Nanobody mutations against ribosomal protein uL24

An aspartate stands out on a strand of the target, the large ribosomal subunit protein uL24 of Gammaproteobacteria. An arginine and a proline follow it, putting negative charge, positive charge and nonpolar surface side by side. The binder is a 120-residue nanobody. Every structure and binding verdict here is computed, not measured.

Target sequence: MRKIRQEDQVIVIAGRDKGKRGEVVRVLDDDRLVVAGVNLVKKHQRANPQANQQGGILEREAPIHVSNVAIYNEESDRPDRVGIRVEDGRRVRYFKSDGSLVDGE

Starting binder: EVQLVESGGGLVQPGGSLRLSCTTSTSLYRLISMGWYRQAPGKQRELVASILIDGSTKYADSMKGRFTISRDNARNTVFLEMNNLTTEDTAVYYCNAYDFGPSGDADDYWGQGTQVTVSS

Computed backbone of the complex, before any changes:
């Protein structure tokens, strides 16, 4: 069970995008994430007249390491680390600061 | 590492107002959030208001409309304006700063607290 999952709301806690908030759109195998609106990089796209493509600069989210984000805890209004515990025979994610469930209920 | 100095507490009559200030030893642009908490005798410390690094604010439901959190980034100071105070607002008010260290551990920094007493 992963601590950070697709659709989680996260805040960047370190690096150039510190403080930015976004949704996890993809979880990668090597402890990296793609987060909407975070870690935007510029790609220079060359013009290709044969394919009717105009050149230009595009911005795309590049992967960011899981250690640079934390899940937003709405109750405390801050990013928070999560743990995993067993409740009623099921593994659940909980916020370490207050013990509340990440996924509610 | 982050030092917080609160001021502005005191004794006030019901219906009165106070403005609390908290000055930090570091830039507010470096802290994930700042906040005000309070603790009345025999009760647990509770959130009053918070302001994230992006400027968004949150208030506890009982403080809506009466309390305002704001910040002055140039002076590294966070304020809590408290209006229409009642005896139930009597507590020690604490400034909080929250950030993550180089190892990724979350750290809370607390001031020493300032007493607010609402009494006729």
């Amino acid at each position: 069970m992963r601590k950070i999952r697709q659709e989680d709301q996260v805040i960047v806690i370190a690096g150039r995008d510190k403080g930015k908030r976004g949704e996890v759109v993809r979880v990668l195998d090597d402890d990296r994430l793609v987060v909407a609106g975070v870690n935007l990089v510029k790609k220079h796209q060359r013009a290709n007249p044969q394919a009717n493509q105009q050149g230009g600069i595009l911005e795309r989210e590049a992967p960011i390491h899981v250690s640079n984000v934390a899940i937003y805890n709405e109750e405390s209004d801050r990013p928070d680390r999560v743990g995993i515990r067993v409740e009623d025979g099921r593994r659940v994610r909980y916020f370490k600061s207050d013990g509340s469930l990440v996924d509610g209920e | 590492e982050v030092q917080l100095v609160e001021s502005g507490g005191g004794l006030v009559q019901p219906g009165g107002s106070l403005r609390l200030s908290c000055t930090t030893s570091t830039s507010l642009y470096r802290l994930i959030s700042m906040g005000w908490y309070r603790q009345a005798p025999g009760k647990q410390r509770e959130l009053v208001a918070s302001i994230l690094i992006d400027g968004s604010t949150k208030y506890a439901d009982s403080m809506k409309g009466r309390f305002t959190i704001s910040r002055d980034n140039a002076r590294n100071t966070v304020f809590l304006e408290m209006n229409n105070l009642t005896t139930e607002d009597t507590a020690v008010y604490y400034c909080n700063a929250y950030d993550f260290g180089p190892s990724g551990d979350a750290d809370d920094y607390w001031g020493q607290g300032t007493q607010v007493t609402v009494s006729s």

Numbering is sequential along each chain, not by an antibody scheme. The binder's CDR2 meets that aspartate, target D77, while CDR3 covers target R78, P79 and R81, and CDR1 lies against target I13 and K18. Each round mutates the reference, the best binder so far.

Round 1 makes I53L and K58Q in CDR2. I53 rests on target G19, while K58 hydrogen bonds to the backbone of target E74 and E75 and lies against D77. Computed against the reference, the pair is strongly negative for binding. No reliable pose emerges. Losing lysine's charge beside an acidic stretch may be the cause, though the mutations are not separated.

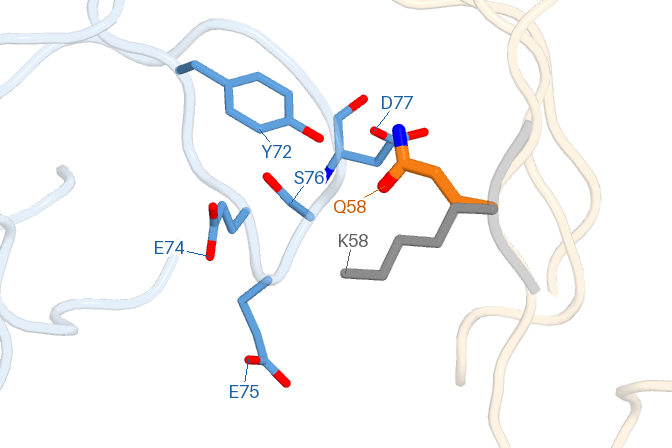
K58Q laid onto the reference pose near target E74, E75 and D77, with the old side chain gray, the new one orange and target residues blue. In every panel, a dashed line is a polar contact in that particular model; the text follows the consensus of the predictions, so the two can differ.

Round 2 makes S50K and G104T. S50 in CDR2 hydrogen bonds to target D77, and the backbone of G104 in CDR3 to target R81. Our model suggests that the pair greatly hinders recognition of the target. The binder cannot be placed with confidence. Lysine complements the aspartate's charge but may be too long for the space serine fills.

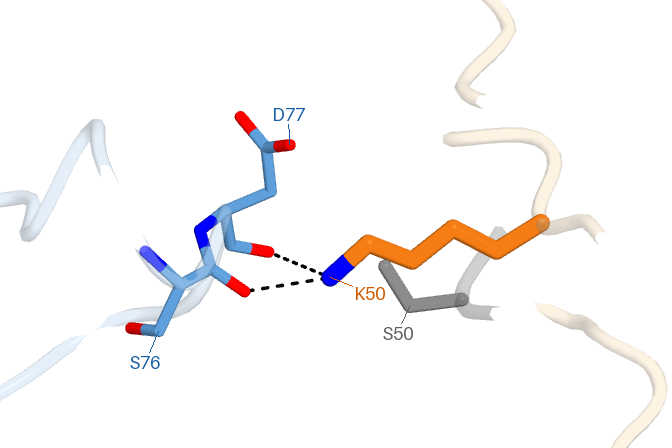
S50K beside target S76 and D77.

Round 3 makes Y98F and F100M in CDR3. Y98 lies on target R78 and P79 and hydrogen bonds to the P79 backbone; F100 contacts target I13, P79 and R81. Once both are introduced, the nanobody is predicted to bind more tightly, and it becomes the reference. F98 keeps the packing without the hydrogen bond, M100 adds target D80, and binder D54 loses its salt bridge to target R21. Flexible methionine may follow the surface better, but either mutation could be responsible.

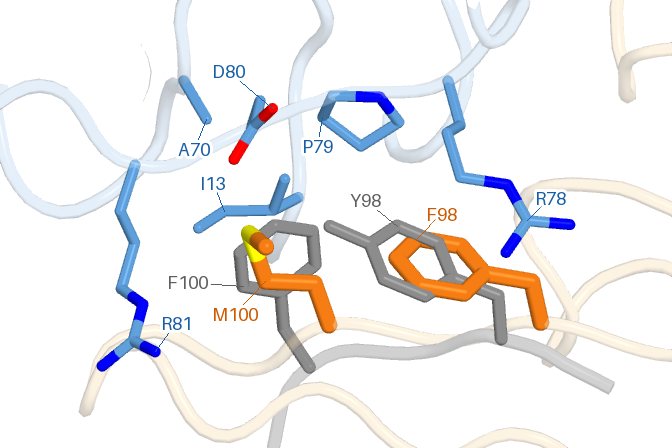
Y98F and F100M with target I13, R78, P79, D80 and R81.

Round 4 makes I32W and S50N. I32 in CDR1 sits among target I13, K18 and P79, and S50 bonds to target D77. The variant's modeled engagement with the target likely fades sharply. With no dependable pose to inspect, one guess is that tryptophan overfills the nonpolar patch; asparagine may also disturb the bond to D77.

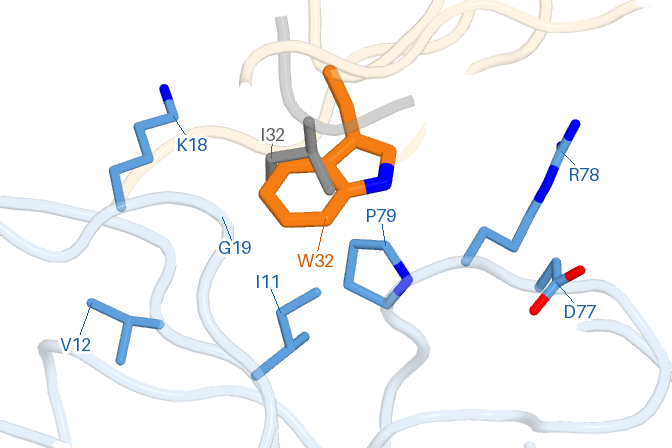
I32W among target I11, K18 and P79.

Round 5 makes R30Y in CDR1 and S56T in CDR2. The R30 backbone hydrogen bonds to target K18, and S56 to target R21. The predicted annotation for the pair is that it makes the nanobody bind worse. Both bonds survive and T56 adds packing against R21, so the contacts do not explain the drop.

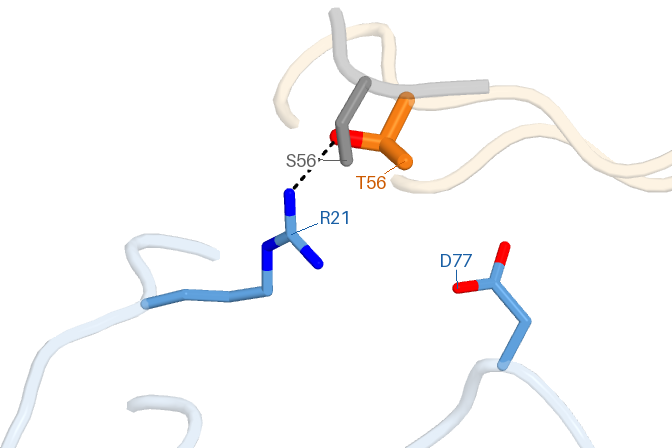
S56T with target R21 and D77.

Round 6 makes N96E in CDR3, where N96 hydrogen bonds to target R78. Swapped into the reference, the change impairs predicted binding. E96 forms a salt bridge with R78, but binder D108 loses its own. Binder S33 gains a hydrogen bond to R78, and binder D54 regains its bridge to target R21. E96 and D108 may compete for the same arginine, making the added charge a poor trade.

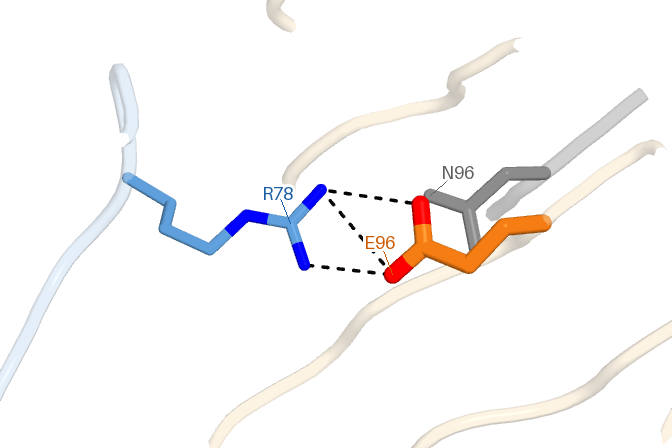
N96E next to target R78.

Round 7 makes I32Y and P102T. I32 touches target I13, K18 and P79, and P102 in CDR3 rests on target A14. The computed result, relative to the reference, is heavily negative for binding. No trustworthy pose is found. As with tryptophan, an aromatic ring at position 32 may be too bulky, though P102T could contribute.

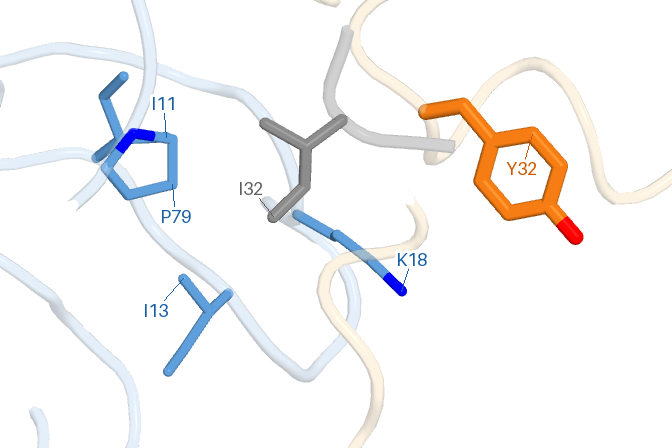
I32Y laid onto the reference pose, with target I11, I13, K18 and P79.

Round 8 makes L31F and I53L. L31 in CDR1 has no consistent target contact, and I53 lies against target K18 and G19. The model suggests that the pair enhances recognition, and the variant becomes the reference. F31 still has no steady partner and L53 touches the same residues, leaving the gain unexplained. Leucine is evidently acceptable here, which points toward K58Q as the trouble in round 1.

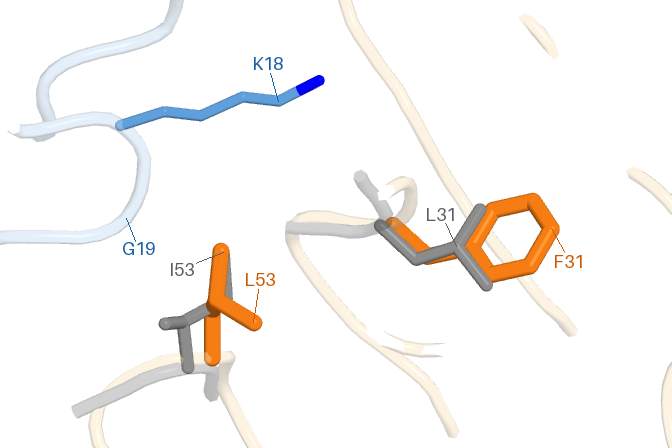
L31F and I53L with target K18 and G19.

Round 9 makes S50R. S50 both hydrogen bonds to target D77 and sits against it. With arginine introduced, the nanobody becomes a far weaker binder in the prediction. It has no well-defined pose. This lone mutation supports the reading of round 2: room at position 50 seems to matter more than complementary charge.

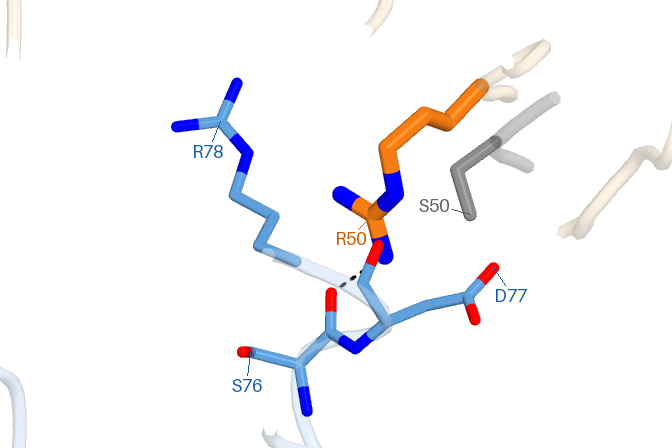
S50R beside target S76, D77 and R78.

Round 10 makes D54G in CDR2, where D54 only grazes target G19 and R21. The variant's modeled engagement likely remains steady, and the reference is kept. G54 forms a backbone-to-backbone hydrogen bond with G19, and binder I32 and L52 gain packing on target G19 and I11, respectively. Binder S56, M100 and P102 lose contacts with target R21, I13 and A14, so gains and losses may cancel.

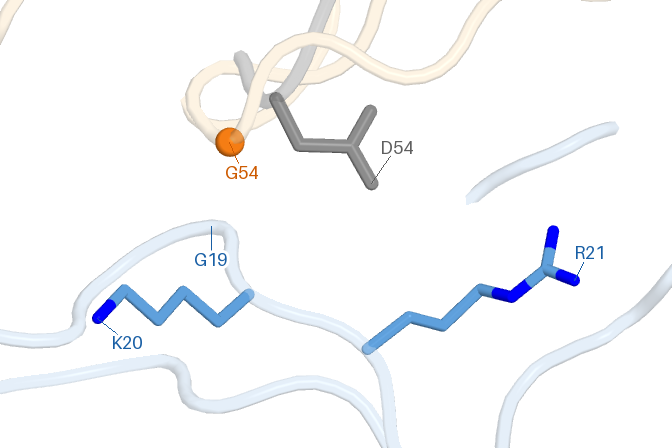
D54G near target G19, K20 and R21.

Round 11 makes S33T in CDR1, where S33 just brushes target D77 and R78. The annotation for this mutation is better predicted binding, and it joins the reference. T33 hydrogen bonds to the D77 backbone. Threonine's extra methyl group probably restricts the side chain and holds its hydroxyl in a bonding position.

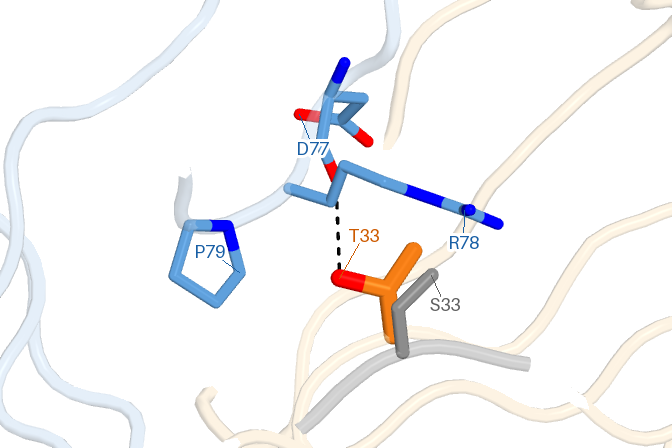
S33T with target D77, R78 and P79.

Round 12 makes D54G again, now alongside T33. D54 is still at the fringe of target G19 and R21. Swapped into this reference, the change leaves computed binding about the same and is not retained. The backbone bond to G19 reappears, as does packing of binder L52 on target I11. Glycine's added flexibility may offset these gains.

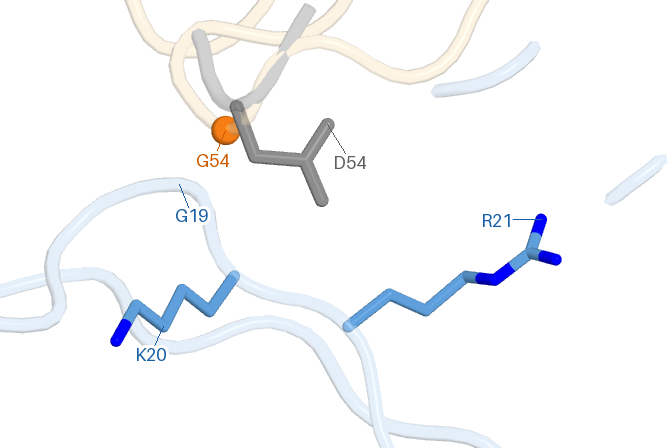
D54G alongside target G19, K20 and R21.

Round 13 makes M100F and G104L. M100 lies along target P79, D80 and R81, and G104 hardly reaches R81. Computed against the reference, the pair is negative for binding. Yet F100 adds target I13 and A70, and L104 contacts target R81, K96 and S97. Replacing glycine may strain CDR3, or the rigid ring may fit less well than methionine; wider contact alone is not enough.

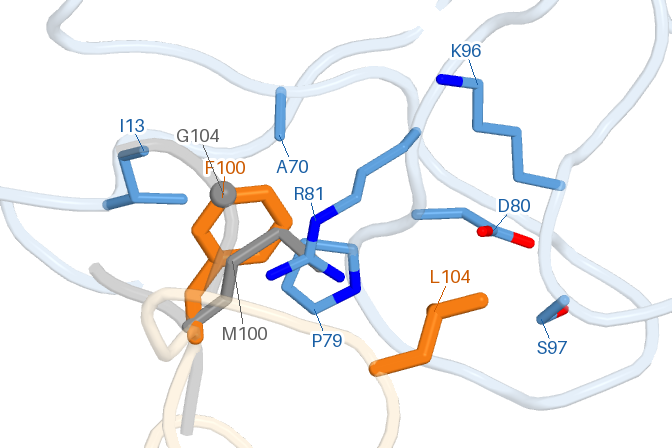
M100F and G104L with target I13, A70, P79, R81, K96 and S97.

Round 14 makes S56H and P102L. S56 has only glancing contact with target R21, as does P102 with target I13, A14 and S67. Our model suggests that the pair has little effect on recognition, so the reference stands. H56 settles against R21 and L102 against I13 and A14. Binder D54 bridges to R21, while binder K58 trades its bond to target E74 for packing on E75. These exchanges appear to balance.

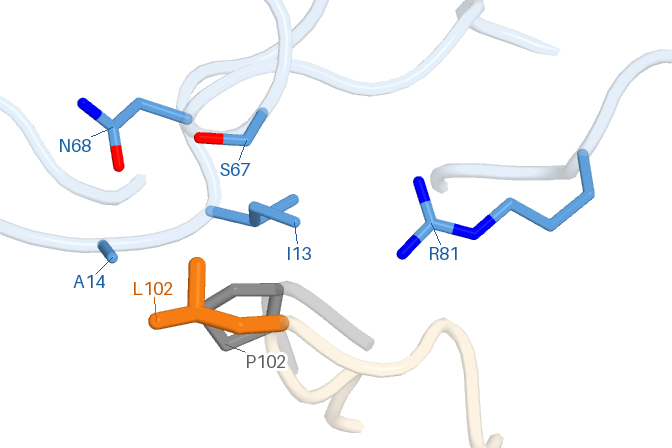
P102L near target I13, A14 and S67.

Round 15 makes T33N and L52R. T33 bonds to the backbone of target D77, and L52 in CDR2 leans on the same residue. Once they are introduced, the nanobody is expected to be a weaker binder. N33 keeps the bond and touches target R78. R52 forms a salt bridge with D77 but comes close to target R21, and contact with target G19 passes from binder L53 to I32. Repulsion between R52 and R21 may outweigh the new bridge, though T33N is not cleared.

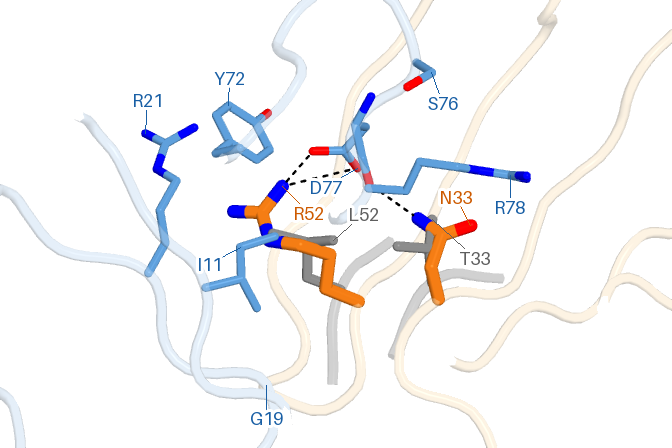
T33N and L52R with target G19, R21, D77 and R78.

Round 16 makes M100I and D108K in CDR3. M100 covers target P79, D80 and R81, and D108 forms a salt bridge with target R78. The variant's predicted engagement likely falls away steeply. No convincing pose results. Charge reversal beside R78 is the natural suspect, although branched isoleucine may also fit poorly.

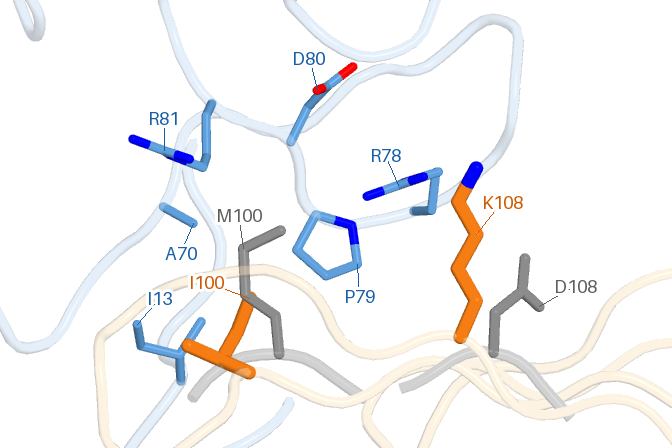
M100I and D108K with target R78, P79, D80 and R81.

Round 17 makes T33H and F98L. T33 holds the backbone of target D77, and F98 lies across target R78 and P79. The predicted annotation is that the pair makes the nanobody bind far worse. H33 packs against R78 and P79 without the backbone bond, and L98 reaches only P79. Binder S50 and L52 both lose D77, with L52 now touching target Y72. A larger residue at 33 and a smaller one at 98 may together shift the binder off the aspartate.

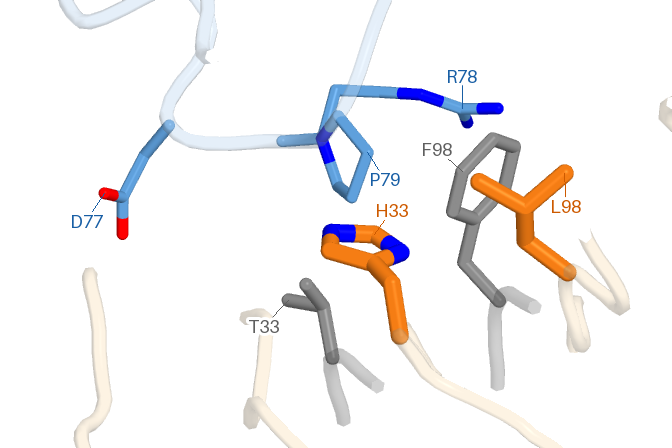
T33H and F98L with target D77, R78 and P79.

Round 18 makes I32Y alone. I32 now nestles among target I11, I13, K18 and P79. Swapped into the reference, the change severely impairs modeled binding. The pose is again unresolved. Tyrosine needs no accompanying mutation to do this, which fits a patch with too little room for a large ring.

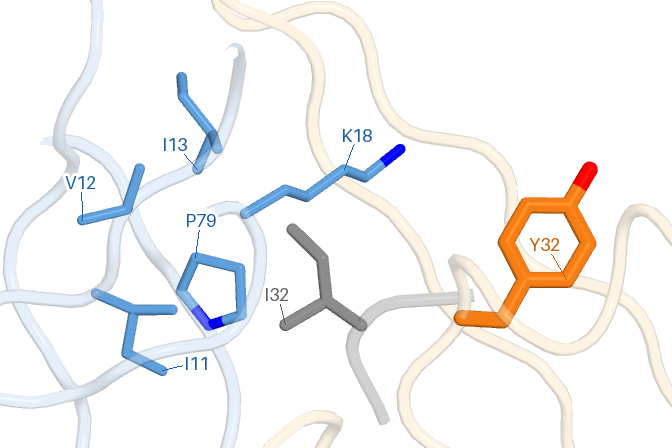
I32Y laid onto the reference pose, near target I11, V12, I13, K18 and P79.

The best design is the reference from round 11, carrying L31F, S33T, I53L, Y98F and F100M. It is predicted to bind far better than the start, with moderate confidence in the modeled interface.

Final binder: EVQLVESGGGLVQPGGSLRLSCTTSTSLYRFITMGWYRQAPGKQRELVASILLDGSTKYADSMKGRFTISRDNARNTVFLEMNNLTTEDTAVYYCNAFDMGPSGDADDYWGQGTQVTVSS

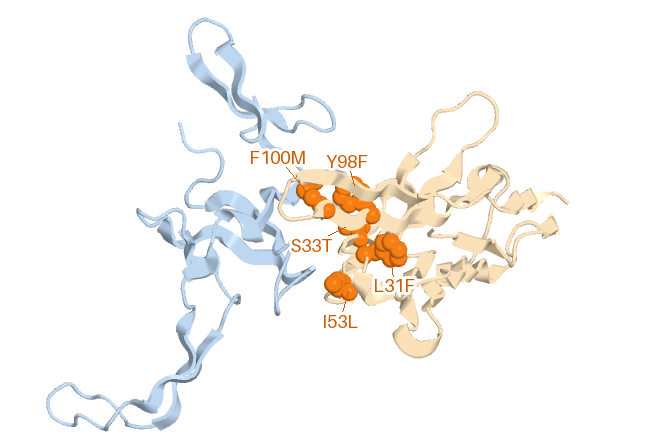
The final complex, with the target pale blue, the binder pale orange and the side chains that differ from the start as orange spheres.

The predictions favor a binder built around target D77, R78 and P79. For D77, they favor small hydroxyl side chains, serine at binder position 50 and threonine at 33, flanked by binder L52 and K58; the lysine also bonds to the backbone of target E74. For target R78, they favor a neutral amide at binder 96 and an acid at 108. Across target P79 and its neighbors, they favor phenylalanine at binder 98 with methionine at 100, a gain seen only as a pair.

Toward target I11, I13, K18 and G19, the preferred binder side chains are aliphatic: I32, and L53, which arrives together with F31. Binder D99 and the backbone of R30 hold target K18. Binder positions 54, 56 and 102 look more forgiving.

The predictions argue most directly against a large aromatic at binder 32, a long basic side chain at 50 and an extra acid at 96. Paired mutations also caution against positive charge at 52 or 108 and against losing the lysine at 58. On this surface, a snug fit is predicted to serve better than added bulk or another salt bridge.